Refining an antibody Fv against VapI

The target is the plasmid maintenance system antidote protein VapI from Microlunatus, or one domain of it: MKEITLPKPTAADYLAEEIQARGWGVAGFAARSGIALELLKDILSGASSINLQTARRLAVATGTTIWTWLRVGDEDFAFA

The starting antibody Fv is: VH: EVQLVESGGDLVKPGGSLKLSCAASRFTISRYYMSWVRQTPDKRLEWVATIETVNDDTYYPDSVKGRFTISRDNAKNTLYLQMSSLRSEDTAMYYCARIDRSLSLYWGQGTSVTVSS VL: DVVMTQTPLSLPVSLGDQASISCRSSQSLLNSDGDNILHWYLQKPGQSPKVLMYKATNRASGVSDRFSGSGSGTDFTLKISRVEAEDLGVYFCSQGLFYPITFGAGTKLELK

In silico complex, binder last:
């Protein structure tokens, strides 16, 4: 039997997990993080990347570091 | 909200062919493993195909291997299931599904396929 | 193939009852990260299945805390603390660790 293996998670994947963990929905997360709802949707779909300002807002909203959001999914991010 | 809408289900005769479509909205289909799962008239669920990301590797159970082909058109954000050499036991509701990072399934609405003389 | 065995296949209840559904797999569903790749889906009448619980113990978004999942490896349980009318339907367990993805036969939760 072959195990199902997903590729490495992206920033969008981590964002989706954090939104789900909070239980507020995407709109509720947007309101509490100060990130525009359409920008959050674009990040989740892969249409936009996370810039420094968005990373700062995510770090505050989730209790994580800015580094978490700038380099999520890269090998280099593994030592942050 | 994320939506998956299947179409193309029909009544076909044994030995026939049919191509199902699944239109995805509010997410990019190429970023996810995508699957087809069918529900037979006895309500049992059977996985029938997955297409993986990156290399578009495909997987099938023995019951459909060689007869069914999963594919996608990323420009149209649409998943397909090409079915051939259809048999009466292929009669089912066919669901398009997205594989989430938990490895659980997000299901579409379904399209009905009946294979009968 | 991983065989998924659900019991019971039919579960008649009254509203307000506690309900319990068992799912057993023929192989361990623990992955290398220590996650159980066992999911519960609810199919309400006339609807497609929807994820209820993922990775054995985690409630999907919007799912009432009346639902809880437990178990590890090969033995899993879904519990409903107080059944409401919206909970009626067919519950499926599924493993997502190996190809072919496989499902239990379903448990129909229905009124007595």
């Amino acid at each position: 039997m072959k195990e199902i293996t997903l590729p490495k998670p992206t920033a969008a994947d981590y964002l989706a997990e954090e939104i789900q963990a909070r239980g507020w929905g995407v709109a509720g997360f947007a309101a509490r993080s100060g990130i525009a709802l359409e920008l959050l949707k674009d990040i989740l779909s892969g249409a936009s990347s996370i810039n420094l300002q968005t990373a700062r807002r995510l770090a505050v909203a989730t209790g994580t570091t800015i580094w978490t959001w700038l380099r999520v999914g890269d090998e280099d991010f593994a030592f942050a | 909200e994320v939506q998956l809408v299947e179409s193309g289900g029909d009544l076909v005769k044994p030995g026939g062919s049919l191509k199902l479509s699944c239109a995805a909205s509010r997410f990019t289909i190429s970023r996810y493993y995508m699957s087809w799962v069918r529900q037979t008239p006895d309500k049992r669920l059977e996985w029938v195909a997955t297409i993986e990301t990156v290399n578009d590797d495909t997987y099938y159970p023995d019951s459909v291997k060689g007869r069914f082909t999963i594919s996608r058109d990323n420009a149209k954000n649409t998943l397909y299931l090409q079915m051939s050499s259809l048999r009466s036991e292929d009669t089912a509701m066919y669901y398009c599904a997205r594989i989430d990072r938990s490895l659980s399934l997000y299901w579409g609405q379904g399209t009905s396929v009946t294979v009968s003389s | 193939d991983v065989v998924m065995t659900q019991t019971p296949l039919s579960l008649p209840v009254s509203l307000g009852d506690q309900a319990s559904i068992s799912c057993r797999s023929s192989q361990s569903l623990l992955n290398s990260d220590g996650d159980n790749i066992l999911h519960w889906y609810l199919q309400k009448p006339g609807q497609s299945p929807k994820v209820l619980m993922y990775k054995a113990t985690n409630r999907a978004s919007g799912v009432s805390d009346r639902f809880s999942g437990s178990g590890s490896g090969t033995d899993f349980t879904l519990k409903i603390s107080r059944v409401e009318a919206e909970d009626l339907g067919v519950y499926f367990c599924s493993q997502g660790l190996f190809y072919p993805i496989t499902f239990g036969a379903g448990t129909k939760l229905e009124l007595k």

The site spans a loop at the target's N-terminus, Met1 to Thr10, and helical residues from Asp13 to Arg22. Initially, light-chain Leu97 and Tyr99 form backbone hydrogen bonds with the loop, heavy-chain Tyr33 and Leu103 cover its hydrophobic Ile4 and Leu6, and heavy-chain Arg101 pairs with target Asp13. Numbering is sequential along each chain. All structures and binding outcomes here are computational estimates, and none has been measured.

Step 1. The predicted consequence of heavy-chain Arg101→Ile / light-chain Ser61→Ala is stronger binding. Isoleucine gives up the salt bridge to target Asp13 but lies against Pro9, Asp13, Tyr14 and Glu17, with a backbone hydrogen bond to Glu17. The alanine meets target Ala21 and Arg22. The pose shifts, so heavy-chain Arg31 takes over the salt bridge and heavy-chain Val2 and Arg98 reach target Gln20. Broader coverage of the helix plausibly explains the gain, and this variant becomes the incumbent, the design that subsequent mutations build on.

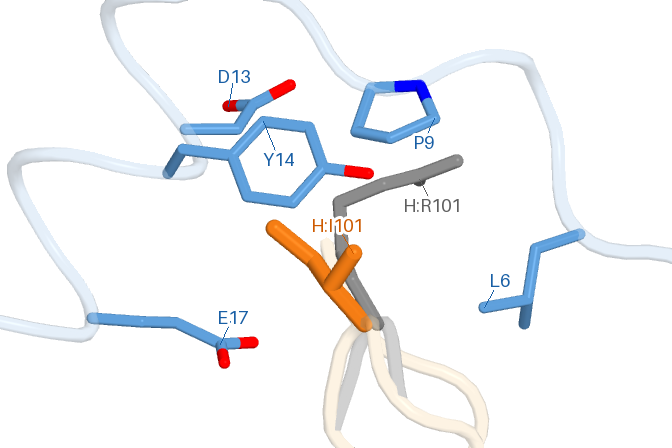
Heavy-chain Arg101→Ile near target Pro9, Asp13, Tyr14 and Glu17, with the old binder laid onto the new pose (old side chain gray, new orange, target blue). Only one of the repeated predictions is pictured each time, with dashes for its possible hydrogen bonds; the text goes by what most predictions agree on, which may be fewer bonds.

Step 2. The heavy-chain Tyr32→Lys / light-chain Leu97→Lys variant is modelled as a worse binder than the incumbent. Heavy-chain Lys32 gains a salt bridge to target Glu17, and light-chain Lys97 keeps leucine's contacts. However, the hydrogen bond to target Gln20 and packing against Asp13 and Ala21 disappear, which may outweigh the new charge pair. The incumbent stays.

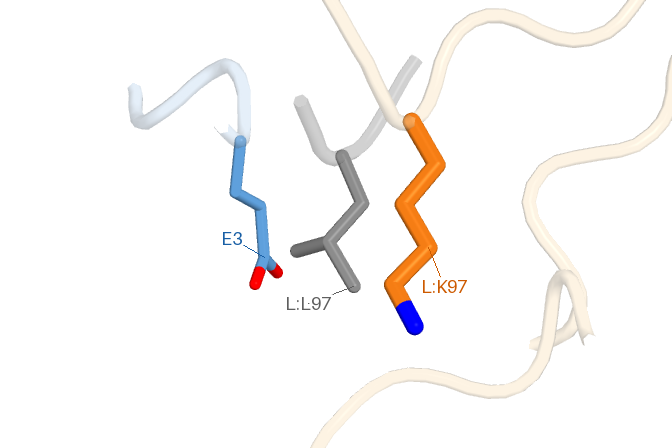
Light-chain Leu97→Lys beside target Glu3.

Step 3. The light-chain Leu97→Lys / Phe98→Val variant is expected to engage the target about as strongly as the incumbent. Lysine loses contact with target Glu3 but retains the backbone bond to Ile4, which needs no particular side chain. Valine still covers target Met1 and Glu3 and adds Lys2. Neither mutation is adopted here.

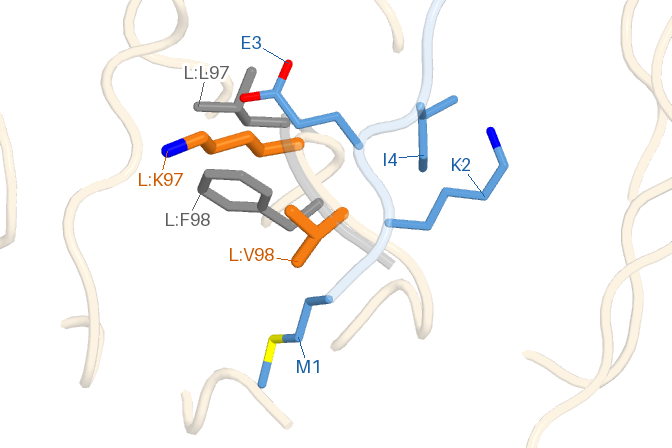
Light-chain Leu97→Lys / Phe98→Val along target Met1 to Ile4.

Step 4. With heavy-chain Ile101→Glu / light-chain Phe98→Gln, computed affinity falls far below the incumbent's, and the pair is discarded. No reliable pose emerges. In the earlier geometry, glutamate would face the acidic target residues Asp13 and Glu17, suggesting repulsion, while glutamine would remove an aromatic surface from target Met1.

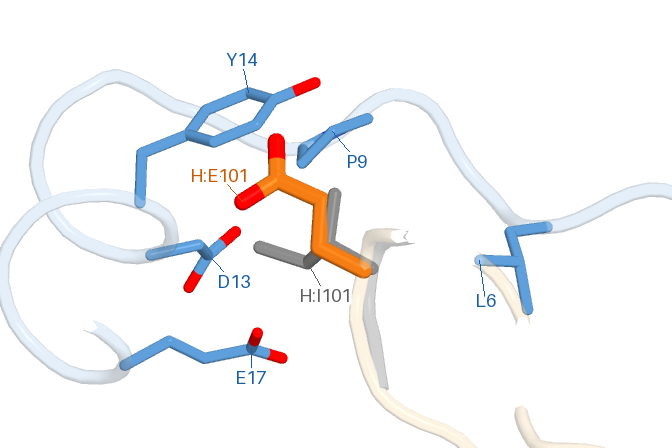
Heavy-chain Ile101→Glu, laid onto the earlier pose, near target Asp13, Tyr14 and Glu17.

Step 5. The predicted consequence of heavy-chain Tyr33→Asn / light-chain Asp35→Asn is much weaker binding. The complex cannot be placed with confidence. The aspartate has no stable contact in the incumbent, whereas the tyrosine spans target Ile4 to Pro7 and bonds to the Thr5 backbone, so losing the ring is the likelier cause. Both mutations are dropped.

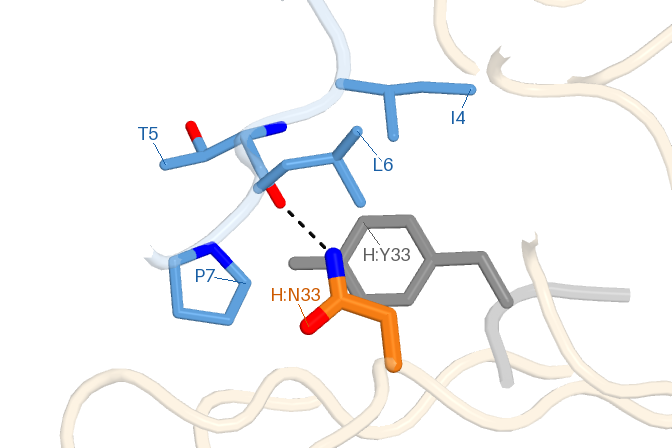
Heavy-chain Tyr33→Asn beside target Ile4 to Pro7.

Step 6. The heavy-chain Arg31→Tyr / light-chain Asp35→Lys variant looks, in the model, like a worse binder than the incumbent. Tyrosine trades the salt bridge with target Asp13 for packing against Ala16, and contacts with target Gln20 are lost. The lysine finds no steady partner. These lost interactions probably matter, and the incumbent stands.

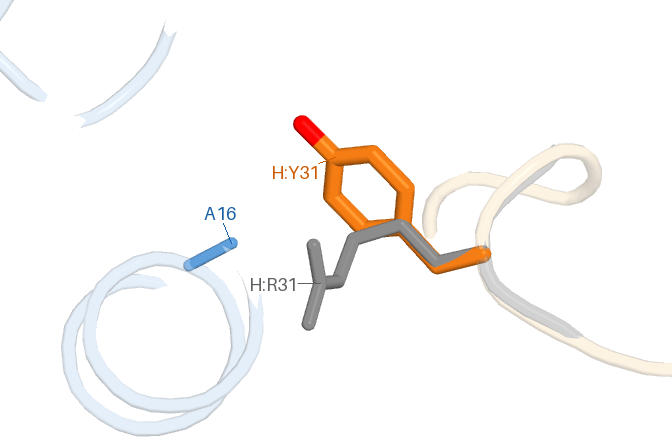
Heavy-chain Arg31→Tyr near target Ala16, with the old binder laid onto the new pose.

Step 7. The heavy-chain Tyr32→Asn / light-chain Phe98→Gly variant is expected to engage the target less strongly than the incumbent. Asparagine hydrogen-bonds to target Glu17, but glycine, lacking a side chain, only grazes Met1 to Ile4. The pose shifts, gaining other helix contacts while losing those to target Gln20. The exchange appears unfavorable and is not kept.

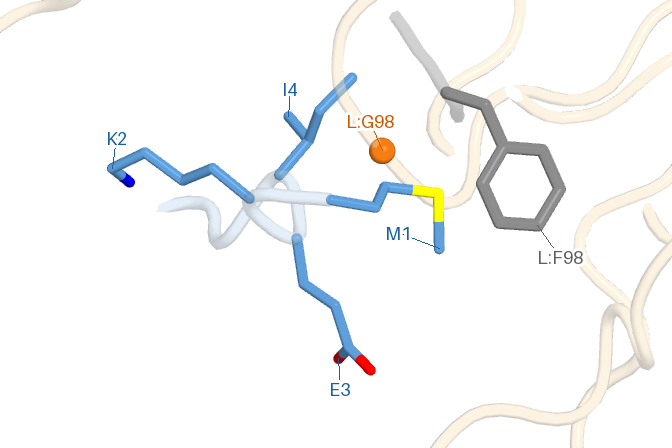
Light-chain Phe98→Gly beside target Met1 to Ile4.

Step 8. With heavy-chain Leu103→Phe / light-chain Asp33→Thr, computed affinity declines. Phenylalanine touches target Ile4 and Leu6 just as leucine does, heavy-chain Ile99 gains contact with that same Leu6, and the light-chain position has no steady contact before or after. The contacts do not explain the decline. The incumbent remains.

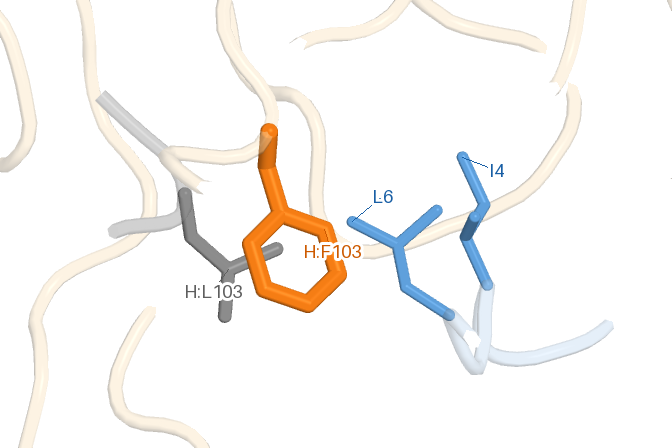
Heavy-chain Leu103→Phe against target Ile4 and Leu6.

Step 9. The predicted consequence of heavy-chain Asn55→Gly / light-chain Leu97→Lys is stronger binding. Neither asparagine nor glycine steadily touches the target, and lysine preserves the contacts with target Glu3 and Ile4. Heavy-chain Ile99 gains target Leu6, while heavy-chain Tyr33 releases target Ile4. Glycine might let its loop settle more easily, but the contacts give no clear reason. Both mutations enter the incumbent.

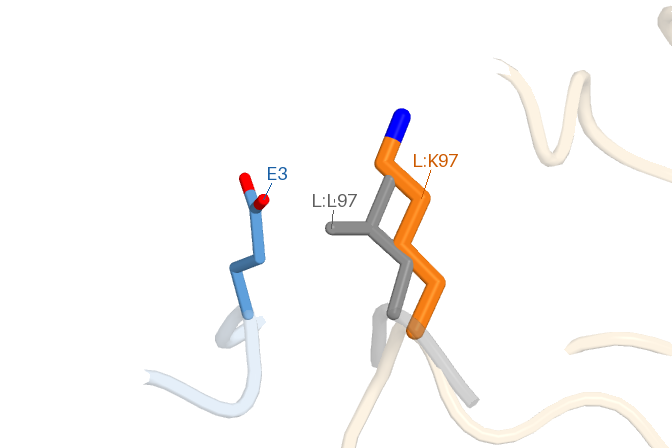
Light-chain Leu97→Lys next to target Glu3.

Step 10. The heavy-chain Asp100→His / light-chain Tyr99→Phe variant is modelled as a far worse binder than the incumbent, with no dependable pose. Histidine removes a negative charge close to target Glu17, and phenylalanine removes the hydroxyl from a residue resting on target Lys2 and Ile4. Either could be responsible, and both are rejected.

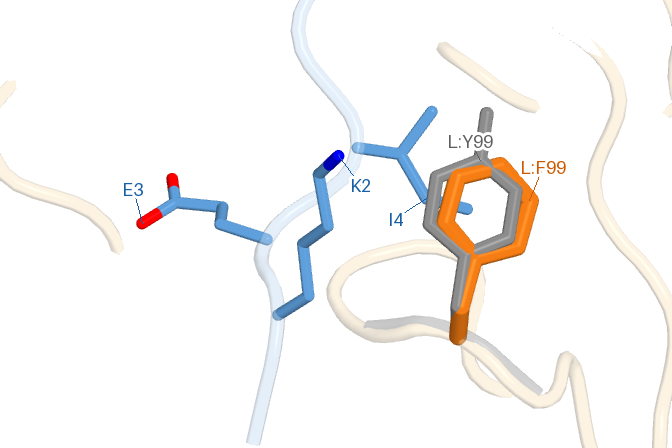
Light-chain Tyr99→Phe, laid onto the earlier pose, near target Lys2, Glu3 and Ile4.

Step 11. The heavy-chain Arg26→Phe / Tyr32→Lys variant is expected to engage the target more strongly than the incumbent, and replaces it. Lysine turns a glancing contact with target Glu17 into packing and a salt bridge, and heavy-chain Tyr59 gains a hydrogen bond to target Lys2. Phenylalanine, like arginine, only brushes target Gln20. The same lysine accompanies a loss in step 2, so its value may depend on context: here the other helix contacts survive.

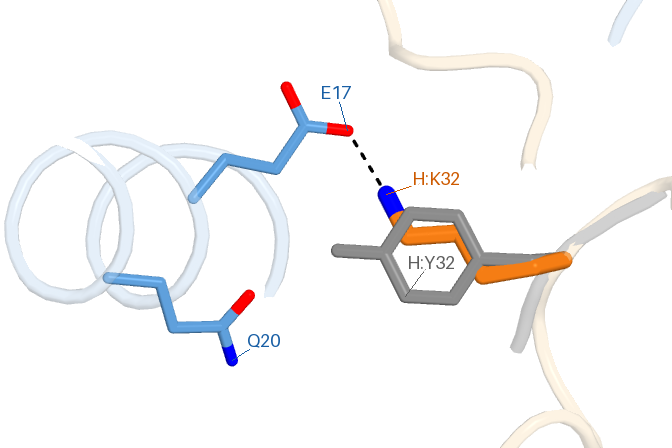
Heavy-chain Tyr32→Lys near target Glu17 and Gln20.

Step 12. With heavy-chain Arg98→Ala / light-chain Phe98→Gln, computed affinity declines. Alanine cannot keep the hydrogen bond to target Gln20, although heavy-chain Asp100 and Tyr106 pick up that residue. Glutamine only skims the target's N-terminus, and light-chain Val2 and Gln27 lose target Met1. The looser hold there may contribute, and the pair is dropped.

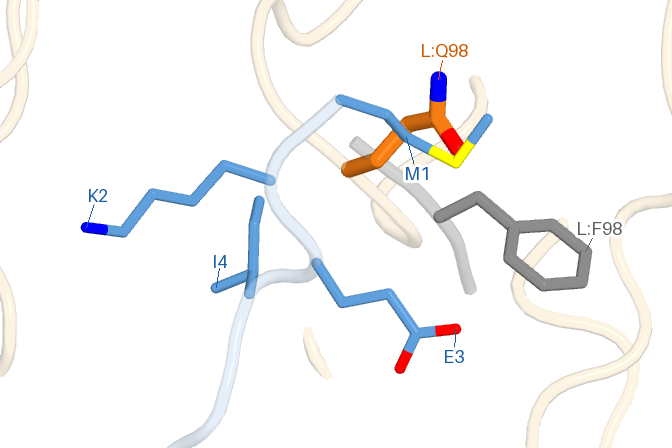
Light-chain Phe98→Gln beside target Met1 to Ile4.

Step 13. The predicted consequence of heavy-chain Phe27→Gly / light-chain Phe98→Val is much weaker binding. Valine packs as it does in step 3, which directs suspicion toward the glycine. Heavy-chain Phe27 hardly touches the target but may support its own loop: without it, neighboring Phe26 meets target Ala16 and Ile19, while heavy-chain Val2 loses target Gln20. The incumbent is unchanged.

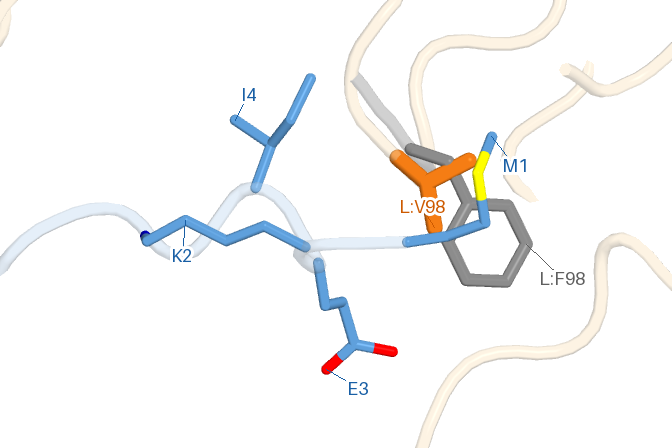
Light-chain Phe98→Val near target Met1 to Ile4, with the old binder laid onto the new pose.

Step 14. The heavy-chain Lys32→Tyr / Ile101→Tyr variant looks, in the model, like a far worse binder than the incumbent. The first mutation removes the salt bridge to target Glu17. The second keeps most of isoleucine's contacts but loses target Tyr14, and the heavy-chain Tyr59 hydrogen bond also goes. Lost charge pairing and a poorer fit may both contribute, and neither mutation is kept.

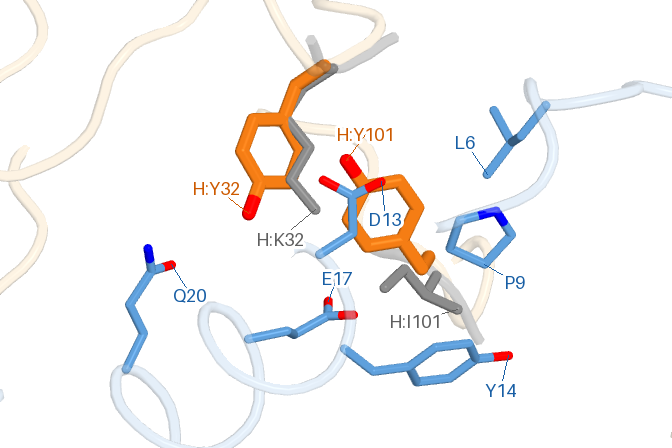
Heavy-chain Lys32→Tyr / Ile101→Tyr near target Pro9, Asp13, Tyr14 and Glu17.

Step 15. The heavy-chain Tyr59→Lys / Asp100→Ser variant is expected to engage the target far less strongly than the incumbent. Lysine replaces a hydrogen bond to target Lys2 with a like-charge encounter. Serine removes such an encounter at target Glu17 but loses packing, and heavy-chain Lys32 switches to target Asp13 as heavy-chain Arg98 takes its place. Repulsion and rearrangement are both plausible causes. The variant is discarded.

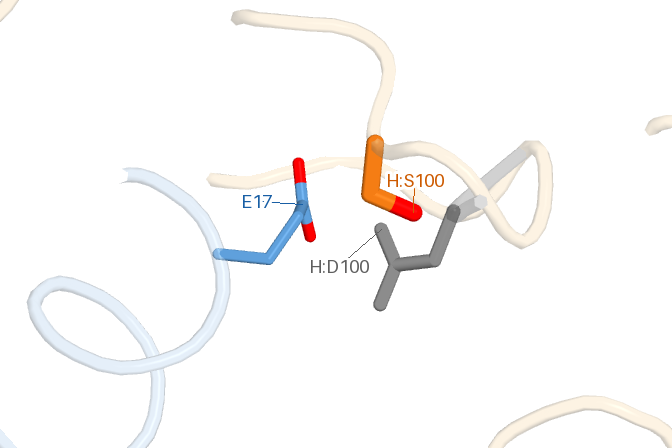
Heavy-chain Asp100→Ser beside target Glu17.

Step 16. With heavy-chain Ile101→His / light-chain Ile101→Leu, computed affinity drops steeply, and no trustworthy pose remains to explain it. Polar histidine may suit the surface around target Pro9 and Tyr14 poorly, or leucine's different branching may disturb packing against target Ile4. The incumbent stays.

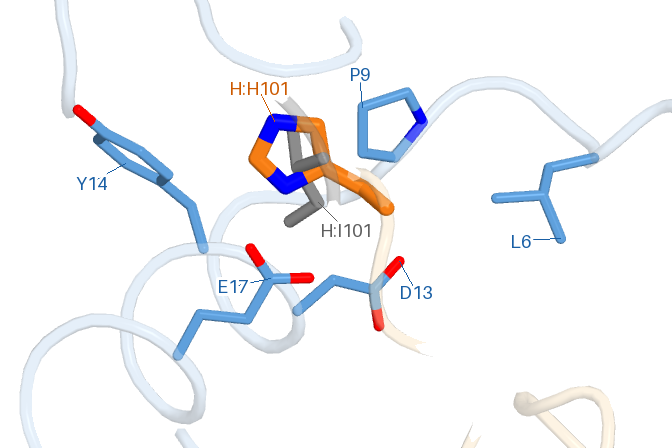
Heavy-chain Ile101→His near target Pro9, Asp13, Tyr14 and Glu17.

Step 17. The predicted consequence of heavy-chain Arg31→Leu / Lys32→Tyr is much weaker binding. The pose is uncertain, but neither neutral side chain can supply the salt bridges to target Asp13 and Glu17, a likely reason for the loss. The pair is rejected.

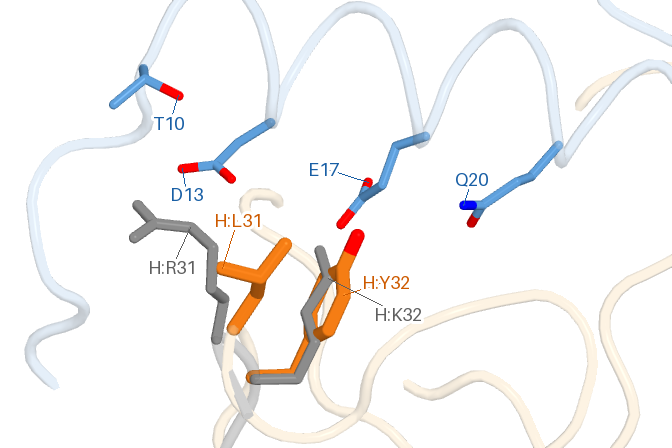
Heavy-chain Arg31→Leu / Lys32→Tyr, laid onto the earlier pose, near target Asp13 and Glu17.

The best design comes from step 11 and carries heavy-chain Arg26→Phe / Tyr32→Lys / Asn55→Gly / Arg101→Ile with light-chain Ser61→Ala / Leu97→Lys. It is predicted to bind far better than the starting Fv, with moderate confidence in the modelled interface.

Its sequence is: VH: EVQLVESGGDLVKPGGSLKLSCAASFFTISRKYMSWVRQTPDKRLEWVATIETVGDDTYYPDSVKGRFTISRDNAKNTLYLQMSSLRSEDTAMYYCARIDISLSLYWGQGTSVTVSS VL: DVVMTQTPLSLPVSLGDQASISCRSSQSLLNSDGDNILHWYLQKPGQSPKVLMYKATNRAAGVSDRFSGSGSGTDFTLKISRVEAEDLGVYFCSQGKFYPITFGAGTKLELK

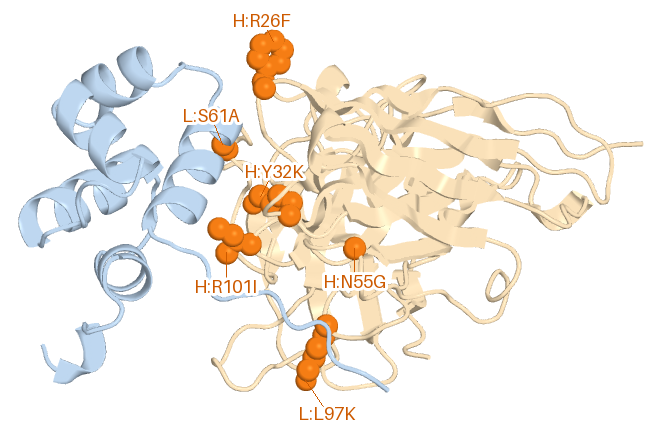
The final complex, with the target pale blue, the binder pale orange and side chains that differ from the start as orange spheres.

On the target's helix, the predictions favor positive side chains at heavy-chain 31 and 32, facing Asp13 and Glu17. They also favor isoleucine at heavy-chain 101 against target Pro9 and Tyr14, arginine at heavy-chain 98 for target Gln20, and a small alanine at light-chain 61 beside target Ala21 and Arg22.

Along the target's N-terminal loop, they favor backbone pairing through light-chain 97 and 99, a hydrophobic side chain at light-chain 98 over target Met1, and tyrosines at heavy-chain 33 and 59 that both pack and hydrogen-bond. Aliphatic residues at heavy-chain 99 and 103 and light-chain 101 cover target Ile4 and Leu6.

The predictions discourage charged or aromatic residues at heavy-chain 101, glycine or glutamine at light-chain 98, a positive charge facing target Lys2, and loss of the rings at heavy-chain 27 or 33. Both variants replacing heavy-chain Asp100 also fare poorly, despite its closeness to target Glu17. Because every mutation is tested with a partner, each single-position preference remains an inference.